Antibody Fv variants against a Pseudomonas resolvase HTH domain-containing protein

An exposed phenylalanine on a helix, with mostly polar residues around it, was the most distinctive feature of the site on this target, a resolvase HTH domain-containing protein from Pseudomonas. All structures and outcomes described here were computed predictions, and none was tested experimentally.

Target sequence: MSKVTHQQKVEAIRNSGLTYAEIAERCDVDTSTIFRIRQGSIADPRYSVGLAIDGLYCGVMRKKAKHAA

Starting Fv: VH: QVQLVQSGAEVKKPGASVKVSCKASGYTFTTLAINWMRQAPGQGLEWMGWINPKTGSTTYADKFQGRVTFTLDTSISTAYMELSRLRSDDTAVYYCARDGGDYPGLDYWGQGTLVTVSS VL: DVVMTQSPLSLPVTLGQPASISCRSSQSVLLEDNMTFLHWYLQKPGQSPQLLIYLVSKRVSGVPDRFSGSGSGTDFTLKISRVEAEDVGVYYCMQLLQDPYTFGQGTKLEIK

The predicted pose of the binder on its target:
């Protein structure tokens, strides 16, 4: 499986140092929604939430790439 | 309208297995986990575990590990719970419930399936 | 496992009077930012459970405001300011943070 799930993306964003509340604020959702996506009980988030998570994840991955170079 | 419809009541002998179905409608089946609970007659609720309908990943409560299996048929938006090596104390109403879309918590429940295990 | 302990287990109440149900968890069910995964369900006679209160104190849409939840740490309370006949049933607290998810024993509310 080569695709990164939203569950895995939230995990990476959390591991970069953002709290659930900070992620939720940036995604314009309740904090419980972010926790439940990482937990897997929300298996597939709504499009707008998924897009916001994708944006945060991309930022985390760019920061990692700069440090690795 | 979100709805979870379960299969009908079952009567089983000790040592048998039972498979309960839970058909979902009114939302995209693969978006939210399906949880399974049971309630013995006159008793409280007990969580058995859940399945992620997008990945098929399962979590079983330790008490049921090794006896319960959750499966899916996503083509008909249906989840299944199979409990094996039945005992008389497995007599209960079995419920499926969706993890909440708008609220944390189990927001829509099936109507329940009575499984009677008689010796 | 997180053990959820409710009291009382039987609660006869006169119509129009307040009712209070206690739930205690054996350990914290708090996630960061004061988000506590403690929920309340009502199972009316002959029905499946229905979610009333989520995250300690938040009412599901359509739940009357005579229902209120409160608590912190490991001690939580569901209050009904004026009990009505339609409130009869068994009330459960549930934690949905730690595996396994666990329910309290239930509190049967009856009209006396």
């Amino acid at each position: 499986m080569s695709k990164v799930t939203h569950q895995q993306k939230v995990e990476a964003i959390r591991n970069s140092g953002l709290t659930y509340a900070e992620i939720a604020e940036r995604c314009d959702v309740d904090t419980s929604t972010i926790f439940r996506i990482r937990q897997g009980s929300i298996a597939d988030p709504r499009y707008s939430v998924g897009l916001a998570i994708d944006g945060l994840y991309c930022g985390v991955m760019r920061k990692k790439a700069k440090h690795a170079a | 309208q979100v709805q979870l419809v379960q299969s009908g009541a079952e009567v089983k002998k000790p040592g048998a297995s039972v498979k309960v179905s839970c058909k979902a409608s009114g939302y995209t089946f693969t978006t939210l986990a399906i949880n399974w609970m049971r309630q013995a007659p006159g008793q409280g609720l007990e969580w058995m575990g859940w399945i992620n309908p997008k990945t098929g990943s399962t979590t079983y409560a330790d008490k049921f590990q090794g006896r319960v299996t959750f499966t899916l048929d996503t083509s008909i938006s249906t989840a299944y719970m199979e409990l094996s090596r039945l005992r008389s104390d497995d007599t209960a109403v079995y419920y499926c419930a969706r993890d909440g879309g708008d609220y944390p918590g189990l927001d829509y429940w099936g109507q329940g399936t009575l499984v009677t295990v008689s010796s | 496992d997180v053990v959820m302990t409710q009291s009382p287990l039987s609660l006869p109440v006169t119509l129009g009077q307040p009712a209070s149900i206690s739930c205690r968890s054996s350990q914290s069910v708090l996630l960061e930012d004061n988000m506590t995964f403690l929920h309340w369900y009502l199972q009316k006679p002959g029905q499946s459970p229905q979610l009333l209160i989520y995250l300690v104190s938040k009412r599901v849409s359509g739940v009357p405001d005579r229902f209120s939840g409160s608590g912190s740490g490991t001690d939580f309370t569901l209050k009904i300011s004026r009990v009505e006949a339609e409130d009869v049933g068994v009330y459960y607290c549930m934690q949905l943070l730690q595996d396994p998810y666990t329910f309290g024993q239930g509190t049967k509310l009856e009209i006396k």

Residues are numbered sequentially along each chain, without an antibody numbering scheme, and binder residues are labelled VH or VL.

In the starting design, the first reference, that phenylalanine, target Phe35, lay against VL Leu31, Phe37 and Leu97. VH Thr31 and Ala33 made backbone hydrogen bonds with a target loop at Ser41, Ala43 and Asp44, and VH Lys54 formed a salt bridge with target Asp44. Each mutant was built on the reference, meaning the best design so far, and compared with it.

VH Asp99 to Asn removed the charge from a CDR-H3 residue that paired with target Arg36 and touched target Ser41. The substitution was predicted to be tolerated, with no advantage, and was not kept. Asn retained the serine contact but lost the salt bridge, while the VL Leu96 backbone gained a hydrogen bond to target Gln39. The salt bridge may have been worth little, or its loss was offset.

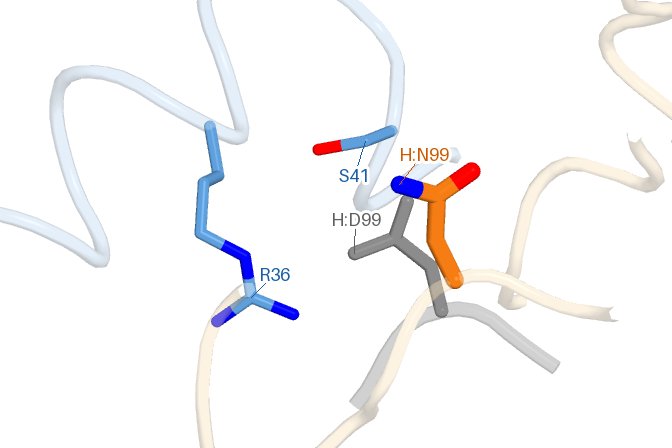
VH Asp99 to Asn, with the old side chain in gray, the new one in orange, and target Arg36 and Ser41 in blue. Each close-up shows one of several predicted models, with close polar atoms joined by dashes; the description keeps to bonds found in a majority of the models.

VL Leu97 to Ile reshaped a CDR-L3 side chain resting on target Phe35. Predicted binding was about the same, and the reference stood. Ile only grazed target Phe35 and Gln39, but VL Met35 gained contacts with target Tyr20 and Phe35, and VL Phe37 with target Arg36. These neighbors probably made up for the looser fit.

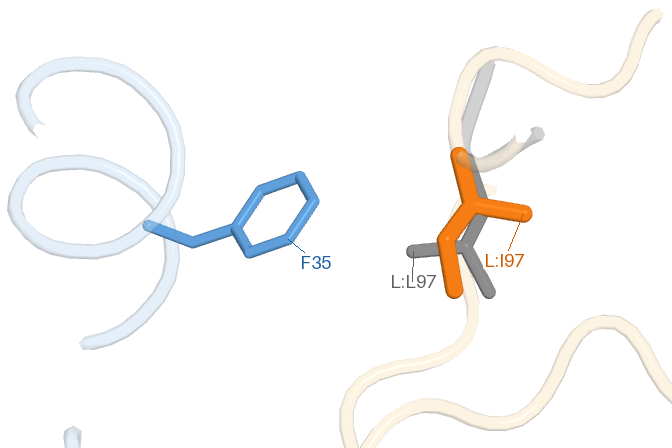
VL Leu97 to Ile beside target Phe35.

VL Met35 to Val shortened a CDR-L1 residue that lay against target Thr31 and Ser32. The modelled interaction got stronger, and this mutant became the reference. Val kept only the threonine contact. Elsewhere, VH Asn52 met target Ala43 and VL Phe37 met target Arg36, while VH Pro104 left target Ser32. A compact, less flexible side chain may have let the surrounding loops settle better.

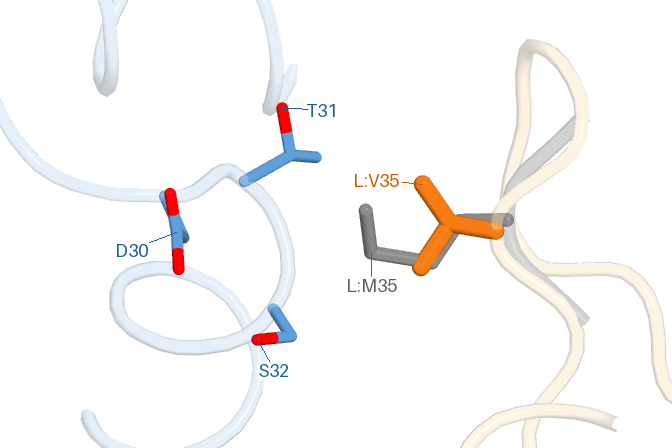
VL Met35 to Val near target Asp30, Thr31 and Ser32.

VH Leu32 to Tyr put an aromatic ring in CDR-H1 where leucine had contacted target Ile42. This was predicted to be severely damaging and was dropped. The complex could not be modelled reliably, leaving no new contacts to read. Both flanking VH residues had bonded to the target backbone, so the larger ring may have disrupted that pairing.

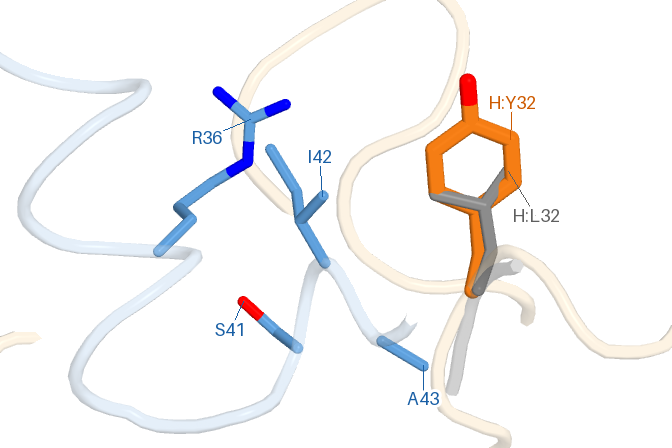
VH Leu32 to Tyr with target Arg36, Ser41, Ile42 and Ala43.

VL Leu96 to Gly removed the side chain of a CDR-L3 residue whose backbone hydrogen-bonded to target Gln39. It was predicted to strengthen binding and was carried forward. Gly made the same bond, so the contacts did not explain the gain. Less crowding or greater backbone freedom was a possible cause.

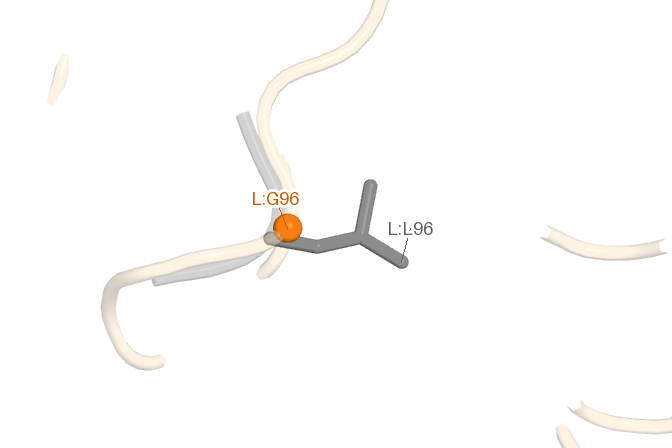
VL Leu96 to Gly, with no target residue close enough to be drawn.

VL Leu31 to Phe enlarged a CDR-L1 residue touching target Tyr20 and Phe35. The modelled interaction became much weaker, so leucine stayed. Phe kept both contacts and also reached target Thr31, to which VL Asp33 gained a hydrogen bond, while VL Glu32 lost its contact with target Thr19. The ring may have pushed the loop out of its preferred position despite the added contacts.

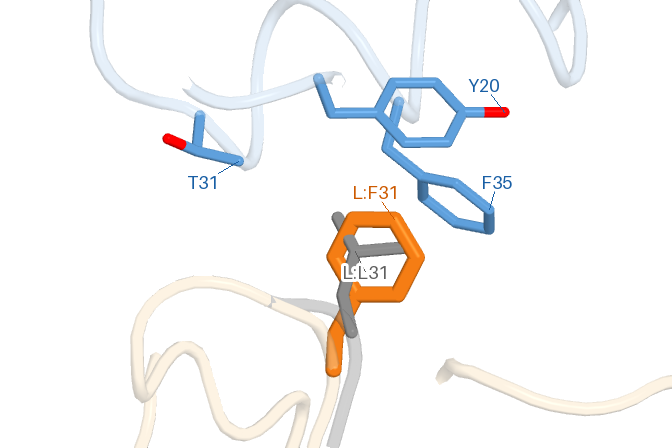
VL Leu31 to Phe among target Tyr20, Thr31 and Phe35.

VL Phe37 to Asp exchanged a CDR-L1 ring spanning target Ser32, Phe35 and Arg36 for a short acid. Predicted binding weakened sharply, and the mutant was set aside. No trustworthy arrangement of the complex emerged. Losing a broad nonpolar surface and placing a charge beside target Phe35 were likely costs.

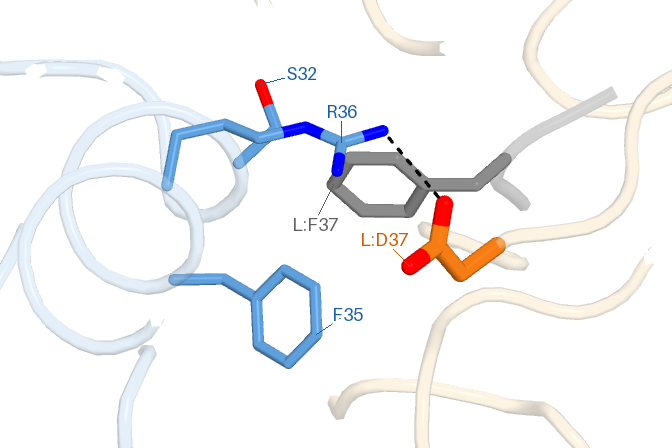
VL Phe37 to Asp facing target Ser32, Phe35 and Arg36.

VL Asp99 to Leu replaced a CDR-L3 acid that had no consistent contact with the target. The substitution was predicted to be advantageous and joined the reference. Leu only brushed target Gln39, but that glutamine gained a hydrogen bond from the VL Leu97 backbone and lost one from VL Tyr101. The benefit was probably indirect, through the way the loop met the glutamine.

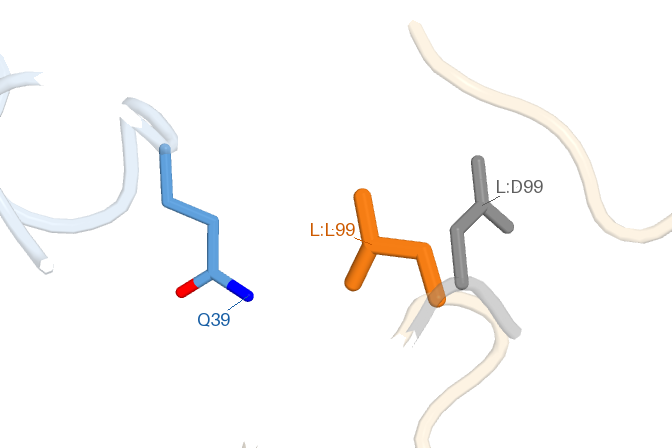
VL Asp99 to Leu near target Gln39.

VH Gly100 to Asp added an acid in CDR-H3 where the backbone hydrogen-bonded to target Arg36. The modelled interaction hardly changed, and glycine was retained. The bond persisted, and the arginine gained a salt bridge with VH Asp99 and a bond to the VH Gly101 backbone. VH Pro104 regained target Ser32, but VH Asp99 parted from target Ser41 and VL Phe37 from the arginine. Gains and losses apparently balanced.

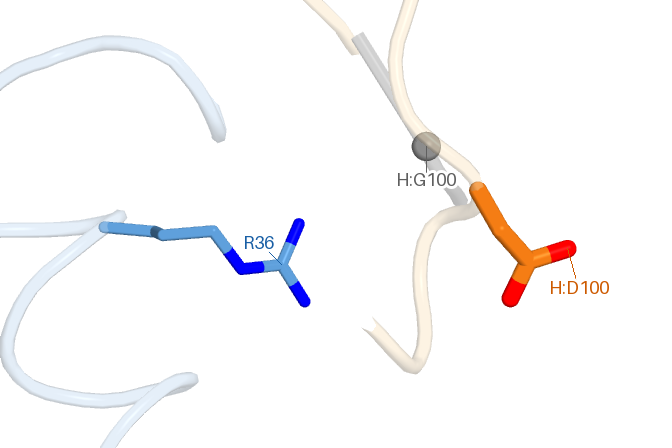
VH Gly100 to Asp beside target Arg36.

VL Glu32 to Tyr replaced a CDR-L1 residue that formed a salt bridge with target Arg14, touched target Thr19 and Tyr20, and hydrogen-bonded to the latter's backbone. It was predicted to weaken binding and was not adopted. Tyr found no lasting contact, and VL Asn34 lost its hydrogen bond to target Thr31. The ring presumably could not reproduce the carboxylate's polar anchoring.

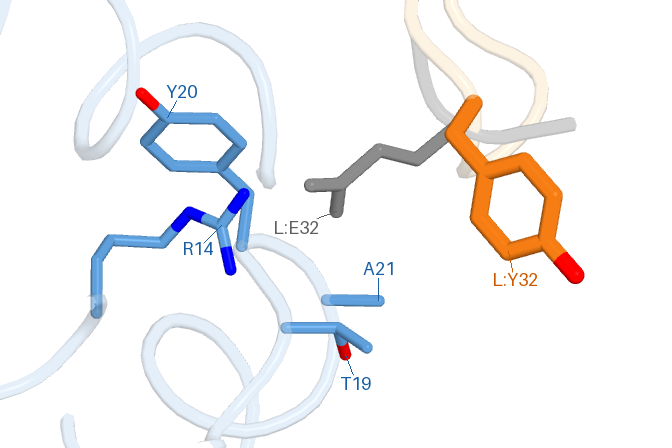
VL Glu32 to Tyr with target Arg14, Thr19, Tyr20 and Ala21.

VH Asp99 to Asn was tried again, now in a reference where the aspartate touched only target Ser41. Predicted binding was essentially unchanged, and Asp remained. Asn made the same contact, suggesting that the charge mattered little here.

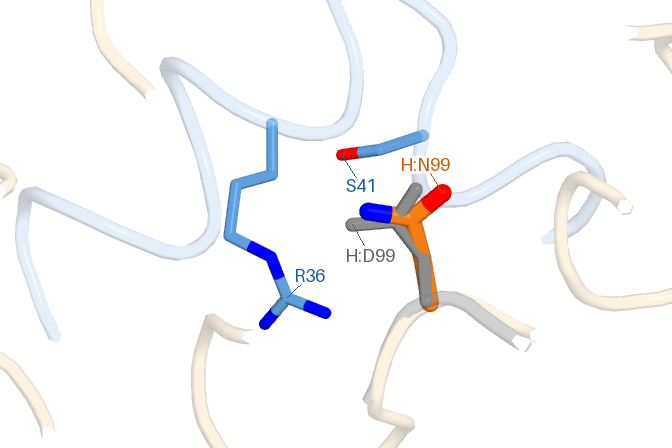
VH Asp99 to Asn in the later reference, with target Arg36 and Ser41.

VH Tyr103 to Ile altered a CDR-H3 residue in marginal contact with target Arg36. It was predicted to be tolerated but did not displace the reference. The Ile backbone bonded to the arginine, and VL Glu32 gained a bond to the target Ala21 backbone while losing its salt bridge. VH Pro53 left target Ala43, and VL Asn34 lost its bond to target Thr31. These shifts seemed to cancel.

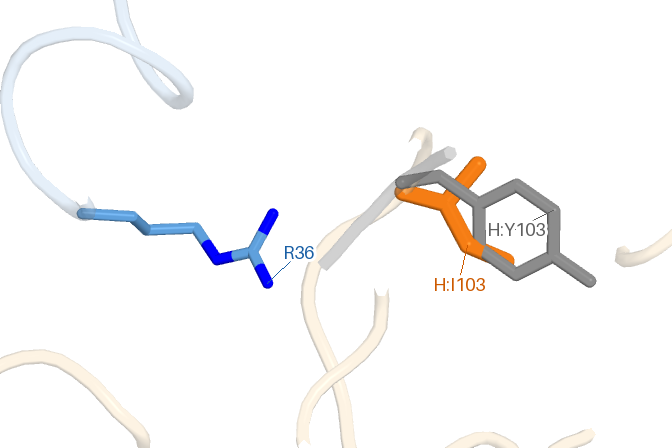
VH Tyr103 to Ile beside target Arg36.

VH Asn52 to Phe introduced a ring in CDR-H2 where asparagine sat against target Ala43. A large loss of binding was predicted, and the substitution was discarded. The binder's placement was too uncertain to assign contacts. There was probably too little room for a ring so near the target loop.

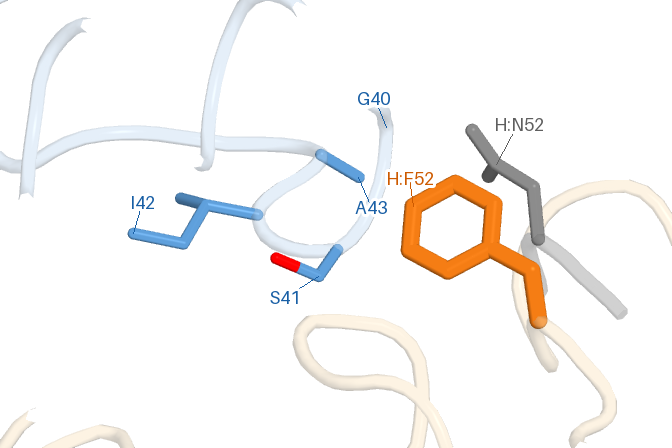
VH Asn52 to Phe along target Gly40, Ser41, Ile42 and Ala43.

VL Asn34 to Ile removed a CDR-L1 amide that touched and hydrogen-bonded to target Thr31. The predicted effect was neutral, so the reference held. Ile rested on target Ala21 instead, and that nonpolar contact may have compensated for the lost bond.

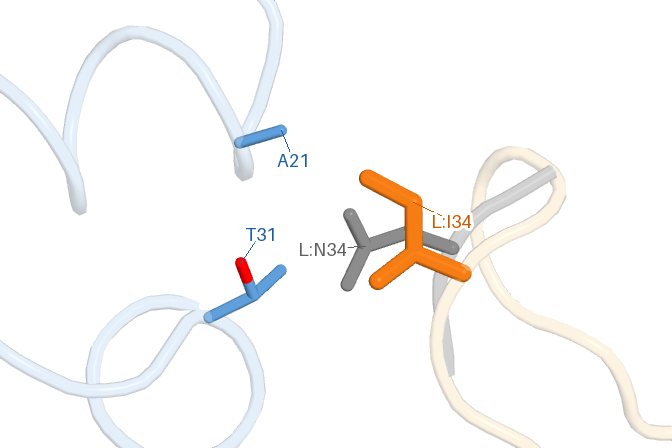
VL Asn34 to Ile with target Ala21 and Thr31.

VL Phe37 to Tyr added a hydroxyl to the ring lying across target Ser32, Phe35 and Arg36. The modelled interaction got far weaker, and Phe was kept. Tyr held the first two contacts but lost the arginine, and VL Asn34 came away from target Thr31. Together with the Asp mutant, this suggested a closely fitted position that accepted polar groups poorly.

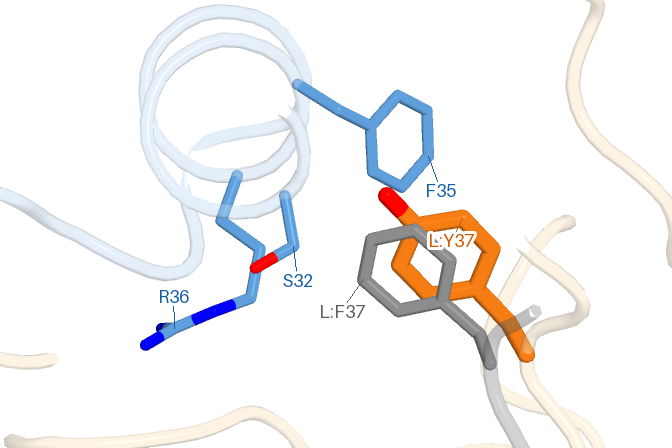
VL Phe37 to Tyr facing target Ser32, Phe35 and Arg36.

The best design combined VL Met35 to Val, VL Leu96 to Gly and VL Asp99 to Leu. It had a confidently modelled interface and was predicted to bind far better than the start.

Final Fv: VH: QVQLVQSGAEVKKPGASVKVSCKASGYTFTTLAINWMRQAPGQGLEWMGWINPKTGSTTYADKFQGRVTFTLDTSISTAYMELSRLRSDDTAVYYCARDGGDYPGLDYWGQGTLVTVSS VL: DVVMTQSPLSLPVTLGQPASISCRSSQSVLLEDNVTFLHWYLQKPGQSPQLLIYLVSKRVSGVPDRFSGSGSGTDFTLKISRVEAEDVGVYYCMQGLQLPYTFGQGTKLEIK

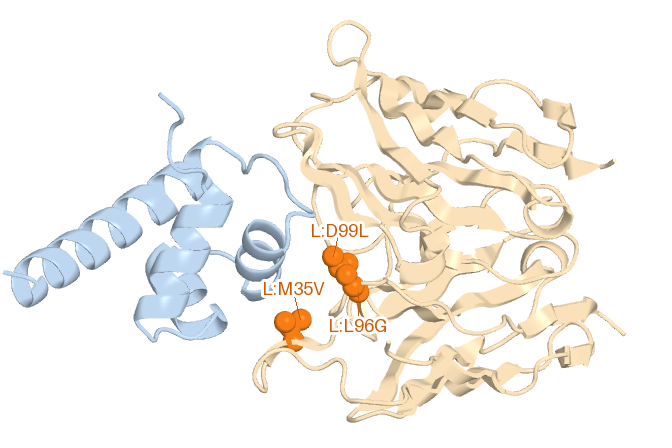
The final complex, with the target in pale blue, the binder in pale orange, and side chains that differ from the start as orange spheres.

Overall, the predictions favored closely fitted nonpolar side chains around target Phe35: Leu at VL 31, Phe at VL 37, and Leu or Ile at VL 97. They favored Glu at VL 32, facing target Arg14 and the Tyr20 backbone. Along the target loop from Ser41 to Asp44, they favored backbone pairing with CDR-H1, supported by the moderately sized VH Leu32 and Asn52. VH Trp50 and Lys54 also contacted this loop but were never varied.

Around those contacts, the predictions preferred compact Val at VL 35, Gly at VL 96 and uncharged Leu at VL 99, with the CDR-L3 backbone engaging target Gln39. Extra polar bonds to target Arg36 brought no net predicted gain. The substitutions to avoid were aromatic rings at VH 32, VH 52, VL 31 and VL 32, and a charge or hydroxyl at VL 37.